Engineer: A leucine near the target's N terminus sits among several light-chain residues of this antibody Fv. The target is a bacterial DNA polymerase beta domain protein region: MKTPLALPIKIPIVKLKDFCQRNEIDKLSLFGSVLREDFTPESDVDLLVEFAKGKTPGLAIVDLQDELSQMLGREVDLRTPAELSHFFRERVLSEAVIIYAKN

The starting heavy and light chains are: VH: QVQLLESGAVLARPGTSVKISCKASGFPVTNYIMHWVKQRPGQGLEWIGGNISPKRSPMYDPKFQGRVTITADTSTSTVFMELSSLRSEDTAVYYCARNDLSSLAYWGQGTLVTVSS VL: DIQMTQSPSSLSASVGDRVTITCKASQDIDDYLSWYQQKPEKAPKSLIYYTTQLEDGVPSRFSGSGSGTDYTLTISSLQPEDFATYYCLQTDGTPFTFGGGTKVEIK

A model of the two together, with the target as the first chain:
Amino acid sequence: MKTPLALPIKIPIVKLKDFCQRNEIDKLSLFGSVLREDFTPESDVDLLVEFAKGKTPGLAIVDLQDELSQMLGREVDLRTPAELSHFFRERVLSEAVIIYAKN
Amino acid sequence: QVQLLESGAVLARPGTSVKISCKASGFPVTNYIMHWVKQRPGQGLEWIGGNISPKRSPMYDPKFQGRVTITADTSTSTVFMELSSLRSEDTAVYYCARNDLSSLAYWGQGTLVTVSS
Amino acid sequence: DIQMTQSPSSLSASVGDRVTITCKASQDIDDYLSWYQQKPEKAPKSLIYYTTQLEDGVPSRFSGSGSGTDYTLTISSLQPEDFATYYCLQTDGTPFTFGGGTKVEIK
């Protein structure tokens, strides 16, 4: 079984980097089942996105989610920190595995 | 700034165990994949294992499966590698490294483990 | 396991020379190939990731190329600080595997 970069999903590194730069993303992270043993080939990929200050898109985030789904070949659930339940937000932020960070 | 500081050199007897620490500063270990790499004196690099999350079992090279345990303490941002049933061929420098997705971008200074009879 | 065959195992070169180091994988590794430089008694330093991407601060005389099973590190004009051992690493599948290394020595 292939485990690119020790992940249960394949990430096209250059495409992901270009996507994040074009969309003014500061950080993109994995969270949810992809980080757990119950992740399956049918599981959605949960991504946490943090945009540059003042650059959060409104409804355009749906277009970003669709582009990421096509890029990863899987259904992507794209969330900002504000879209997480306040009940879980701090735990998700502390456990999310970063796959892109702007420098 | 990102730094990885490993525990000090170890002299061990065959058949015993060693546990090496790798303390991260400048980042929390729970947000990154951490790996361990072995280098015997005068030899090349060899991947031992790594873990993407505390909620998943670590992945190990089959050569070390059953003798190595990788763990983390999130409160101190420290990763550990324990190697049991030590043999003479385990004499090596052991590195921890942070995976920046496509590469092992940050490395500890290495821990020398010497196994002598 | 994916085997990485790195060649040459050593080479001698002069400052200013073009140096080429190759790694061949036993199967397609989808460009998940990185290059590292190691000097004696030091930890490895990442040079190149994802076949062609230079790490920040790495001089432009270093370049990576390849695809599929065949990958190359090139130093266009060798400098005194480049005398070191170089390793490739495939990260397409676990166990991750390094090439055997290439020692670049002063002629």

Analyst: That is Leu5, in a loop ahead of the helix bearing Ile13, Val14 and Lys17. The structures and effects here all come from prediction, with no binding measured. Numbering runs sequentially along each chain, and residues not marked heavy or light are the target's.

Engineer: What do light Tyr50Ser in CDR-L2 and light Thr91Phe in CDR-L3 do together?

Analyst: The predicted effect is positive. Light Phe91 keeps the backbone hydrogen bond to Leu5 and adds packing against it, while light Ser50 gives up most of the tyrosine's contact with Ile13 and Val14. Covering the leucine plausibly outweighs that loss, though neither substitution is isolated. This mutant becomes the parent.

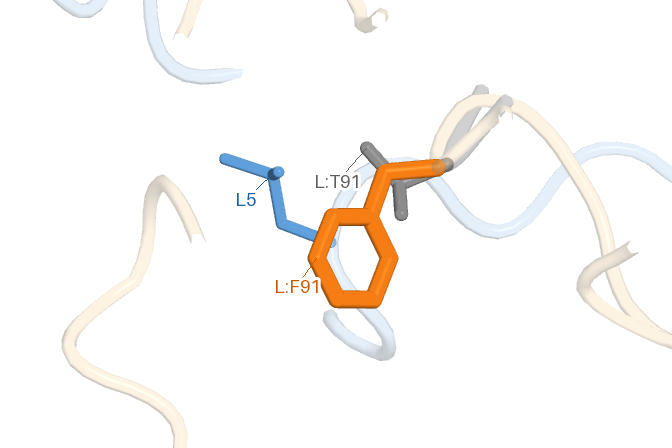
Light Thr91Phe beside Leu5, with the old side chain gray, the new one orange and target residues blue. Each close-up shows one of several predicted models, with close polar atoms joined by dashes; a bond that most other predictions lack is treated as absent in the text.

Engineer: And heavy Lys55Pro, in CDR-H2?

Analyst: It comes out behind in the prediction. The lysine pairs with Glu95, despite lying near the like-charged Arg91. Proline still touches Arg36 but forfeits the salt bridge, and heavy Ser53 loses its hydrogen bond to the Leu35 backbone. Those losses may explain the drop, and the parent stays.

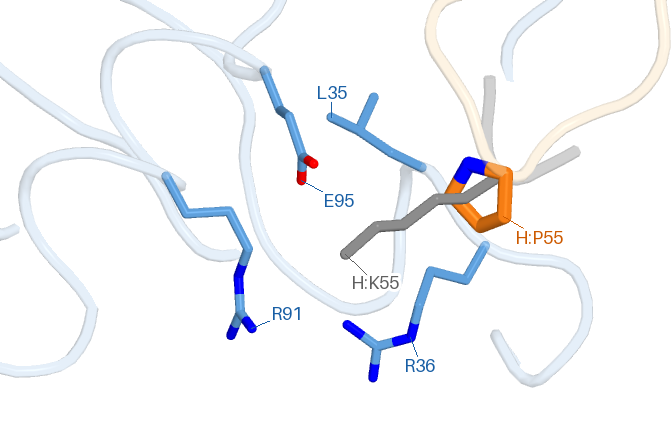
Heavy Lys55Pro with Leu35, Arg36, Arg91 and Glu95.

Engineer: What about heavy Ser57Thr, in the same loop?

Analyst: Predicted affinity is lower. Threonine keeps the backbone hydrogen bond to Glu37 and adds one from its side chain, so the contacts don't explain the result. The serine remains.

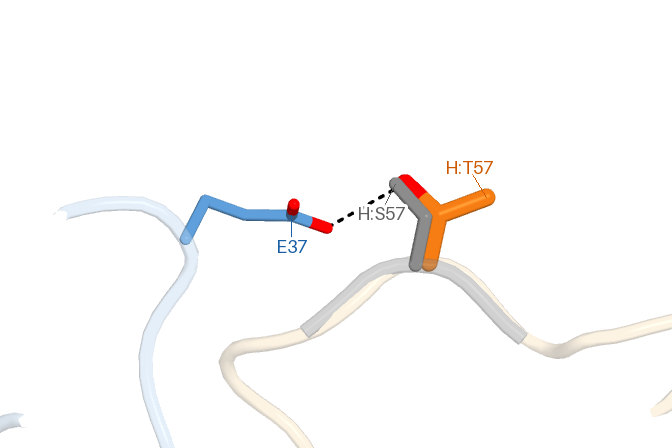
Heavy Ser57Thr next to Glu37.

Engineer: Suppose heavy Lys55Pro comes with heavy Asn99Leu and light Asp56Glu?

Analyst: That mutant comes out ahead in the prediction and is the new parent. In CDR-H3, heavy Leu99 packs against Leu5, where the asparagine has no lasting contact. Heavy Ser102 also reaches Leu5, and light Thr94 gains a backbone hydrogen bond with Met1. The proline costs the same bonds as before, and light position 56 stays off the target. Since proline alone is unfavorable, the new leucine is the likeliest contributor, but that is an inference.

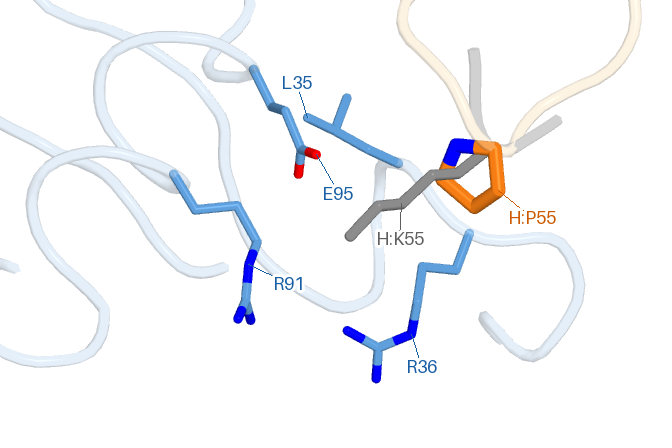
Heavy Lys55Pro with Leu35, Arg36, Arg91 and Glu95.

Engineer: How does heavy Leu101Ile, in CDR-H3, compare?

Analyst: The predicted effect is strongly negative. Leucine rests against Ile13 and Tyr100, whereas isoleucine meets Leu5, Ile11 and Ile99 instead. Heavy Ser102 leaves Leu5, and light Asp92 and light Thr94 lose backbone bonds to Thr3 and Met1. Branching nearer the backbone probably changes how the loop sits, so the leucine stays.

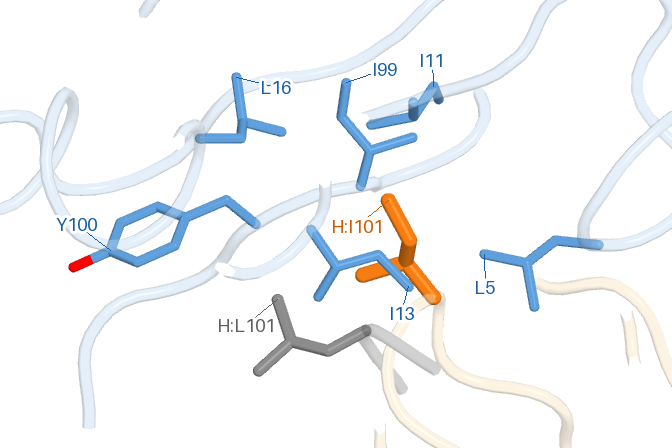
Heavy Leu101Ile among Leu5, Ile11, Ile13, Ile99 and Tyr100.

Engineer: And light Tyr49Arg, in the framework?

Analyst: It falls far behind the parent in the prediction. Tyrosine lays its ring on Ile13 and hydrogen bonds to Lys17, while arginine holds no stable contact. A positive charge likely suits neither the hydrophobic residue nor the lysine.

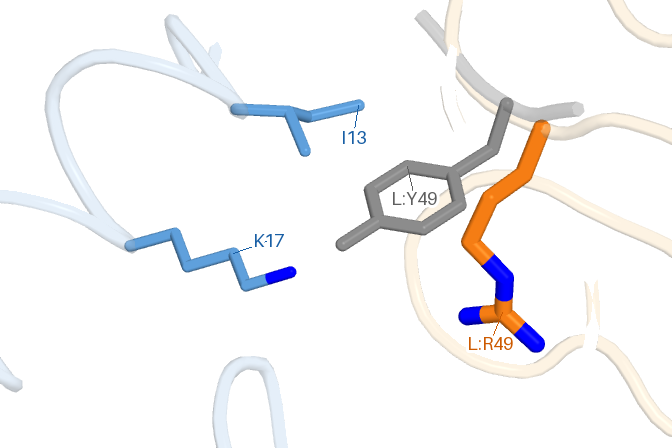
Light Tyr49Arg near Ile13 and Lys17.

Engineer: What happens with light Phe96Trp, in CDR-L3?

Analyst: Predicted affinity is much lower. Phenylalanine fits against Leu5 and Ala6, but tryptophan only grazes Leu5, and the binder shifts on the target. Heavy Ile33, heavy Leu99 and heavy Leu101 lose Leu7, Leu5 and Tyr100 respectively. The larger ring seems not to fit, and the parent is kept.

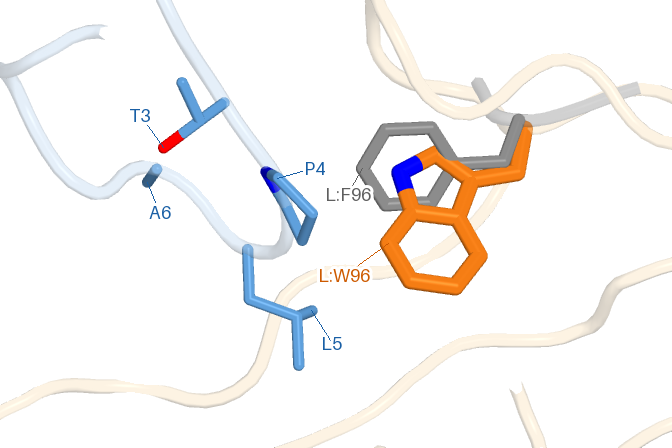
Light Phe96Trp beside Thr3, Pro4, Leu5 and Ala6.

Engineer: How about heavy Ser102Leu with light Thr94Ser?

Analyst: The pair has a large negative predicted effect. Heavy Ser102 touches both Leu5 and Ile13, while leucine reaches only Ile13. Light Ser94 lacks the threonine's backbone bond to Met1, and contacts with Thr3, Leu7 and Tyr100 go elsewhere. Crowding in CDR-H3 is possible, but either substitution could be responsible. Neither is retained.

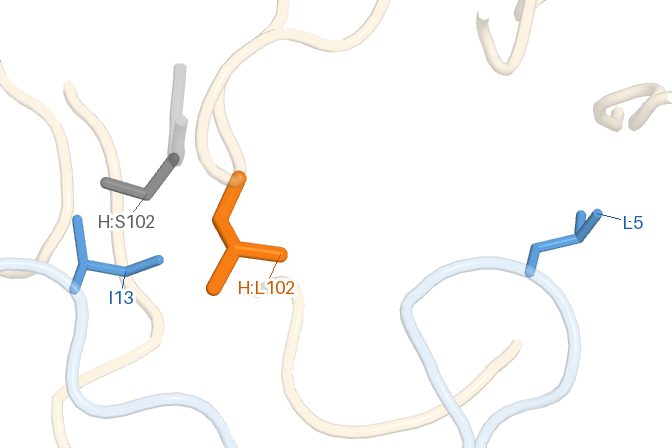
Heavy Ser102Leu with Leu5 and Ile13.

Engineer: And heavy Asn31Asp, in CDR-H1, with light Phe96Tyr?

Analyst: This comes out far behind the parent, and the prediction cannot place the binder reliably. Heavy Asn31 hydrogen bonds to the backbone of Leu93, Ser94 and Ala96, and pairs backbone to backbone with Ile98. Aspartate lacks the amide that donates bonds to carbonyls, while light Tyr96 adds a hydroxyl to a ring that faces Leu5 and Ala6. Either could disrupt the fit.

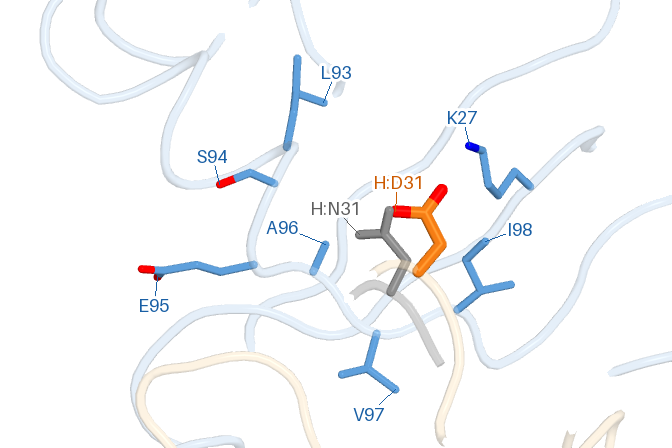
Heavy Asn31Asp by Leu93, Ser94, Glu95, Ala96, Val97 and Ile98.

Engineer: What does heavy Ser57Thr do on the current parent?

Analyst: Here predicted affinity is higher, and the threonine carries forward. Its side chain hydrogen bonds to Glu37, replacing the bond from the serine's backbone. The same substitution is unfavorable on the earlier parent, so context matters. Nearby heavy Pro55 may reshape the loop, though the contacts don't establish that.

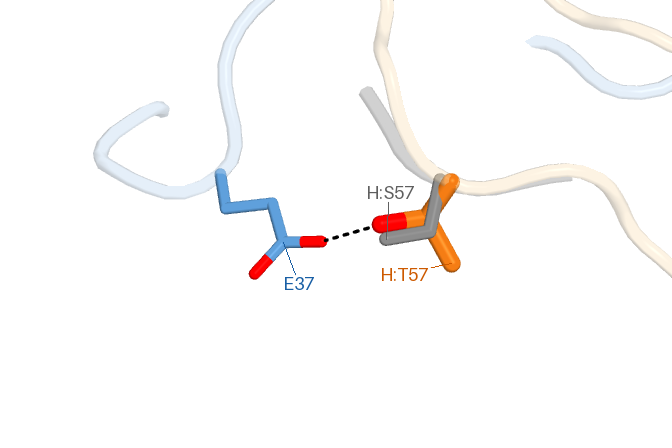
Heavy Ser57Thr next to Glu37.

Engineer: What about light Phe91Tyr with light Asp92Tyr?

Analyst: The predicted effect is sharply negative, with no dependable binding position. In the parent, light Phe91 holds Leu5, and light Asp92 forms a salt bridge with Lys2 and a backbone bond with Thr3. The mutant removes that charge and brings a hydroxyl near the leucine, so both are suspects and both are dropped.

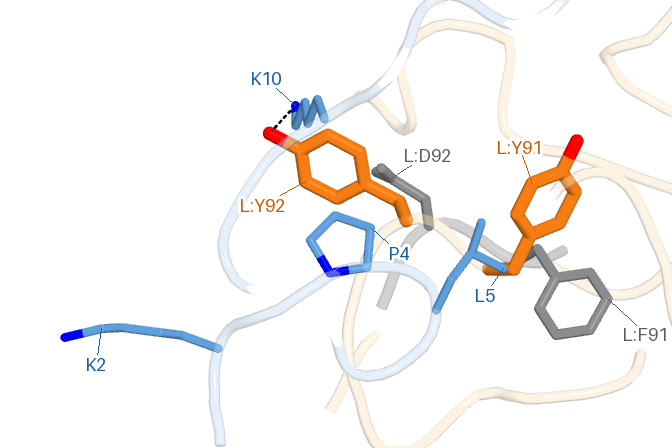
Light Asp92Tyr and light Phe91Tyr with Lys2, Pro4, Leu5 and Lys10.

Engineer: And heavy Asn31Met, heavy Ser53Lys and light Phe91Tyr together?

Analyst: They come out far behind in the prediction, again without a settled complex. Methionine cannot reproduce the asparagine's side-chain bonds to the target backbone. Heavy Ser53 has no persistent contact in this parent, and lysine adds bulk and charge there. The three effects cannot be separated, and the parent stands.

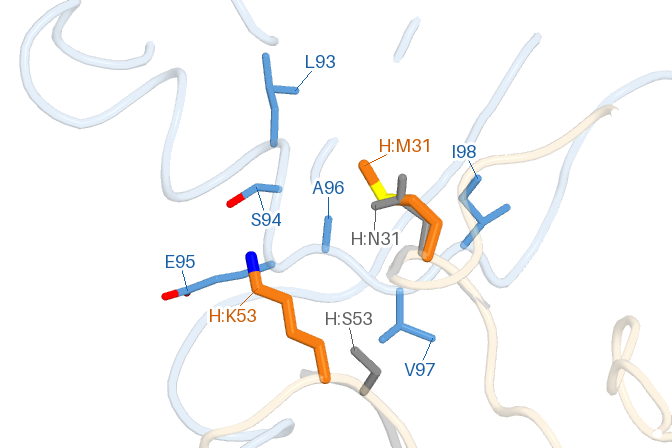
Heavy Asn31Met and heavy Ser53Lys near the stretch from Leu93 to Ile98.

Engineer: How do heavy Tyr32Phe, light Gln53Glu and light Phe91Tyr fare?

Analyst: Predicted affinity is far below the parent's. Heavy Phe32 still packs on Ile98, and light Glu53 on Val14. Light Tyr91, however, moves to Pro4, losing both packing and backbone bonding with Leu5, and heavy Ser102 and light Tyr32 also lose that leucine. This points to the added hydroxyl, consistent with the other mutants carrying it, although it never appears alone.

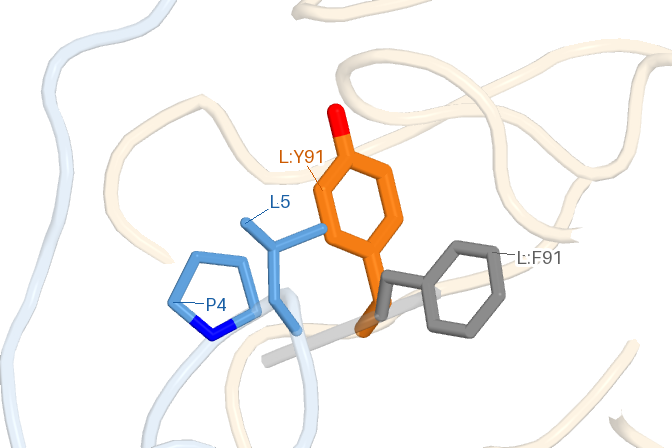
Light Phe91Tyr beside Pro4 and Leu5.

Engineer: What about heavy Pro55Ile, light Ser50Lys and light Phe91Glu?

Analyst: The predicted effect is very negative, and the binder's placement is uncertain. Heavy Pro55 only brushes Leu35, as light Ser50 does Ile13 and Val14, whereas light Phe91 sits firmly on Leu5. A carboxylate against that leucine is a likely problem, though the lysine and isoleucine may contribute. None is kept.

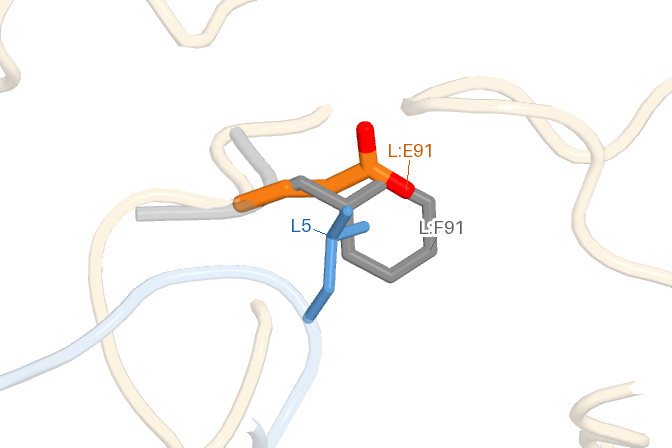
Light Phe91Glu with Leu5.

Engineer: And heavy Ser102Arg?

Analyst: It comes out far behind in the prediction. Serine tucks against Leu5, while arginine lies on Ile13 instead. Light Asp92 loses its Lys2 salt bridge and Thr3 backbone bond, despite new packing by heavy Leu101. Taken with the earlier leucine here, this suggests little room for a large side chain.

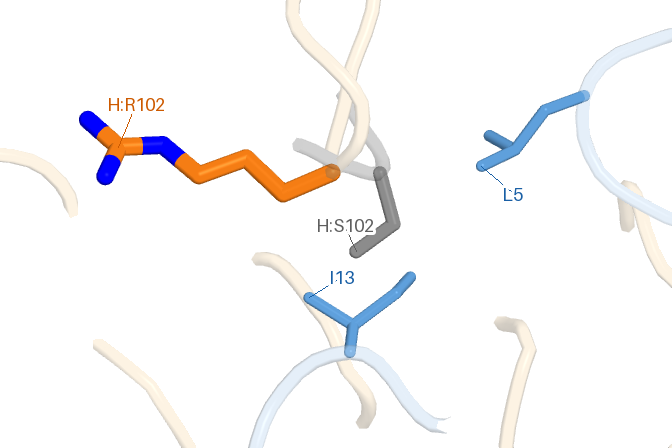
Heavy Ser102Arg with Leu5 and Ile13.

Engineer: Which design is best overall?

Analyst: The one with heavy Lys55Pro, Ser57Thr and Asn99Leu, plus light Tyr50Ser, Asp56Glu and Thr91Phe. It comes out far ahead of the start in the prediction, with a confidently modelled interface. Its chains are: VH: QVQLLESGAVLARPGTSVKISCKASGFPVTNYIMHWVKQRPGQGLEWIGGNISPPRTPMYDPKFQGRVTITADTSTSTVFMELSSLRSEDTAVYYCARLDLSSLAYWGQGTLVTVSS VL: DIQMTQSPSSLSASVGDRVTITCKASQDIDDYLSWYQQKPEKAPKSLIYSTTQLEEGVPSRFSGSGSGTDYTLTISSLQPEDFATYYCLQFDGTPFTFGGGTKVEIK

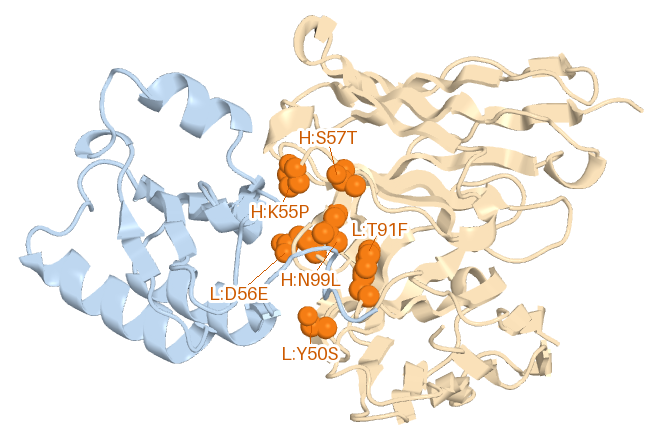
The final complex, with the target pale blue, the binder pale orange and side chains that differ from the start as orange spheres.

Engineer: So what does this target want from a binder?

Analyst: The predictions favor a close, hydrophobic fit around Leu5 and Ala6, from phenylalanines at light 91 and 96 and leucine at heavy 99, with a small residue at heavy 102. Ile13 suits heavy Leu101 and light Tyr49, which also bonds to Lys17. Polar anchors surround this core: heavy Asn31 on the backbone from Leu93 to Ile98, light Asp92 at Lys2, light Asp30 at Lys10 and, depending on context, heavy Thr57 at Glu37.

They disfavor tryptophan at light 96, isoleucine at heavy 101, and arginine at light 49 or heavy 102. On the weaker evidence of combined substitutions, they also argue against replacing heavy Asn31 or putting a hydroxyl-bearing ring or a charge at light 91.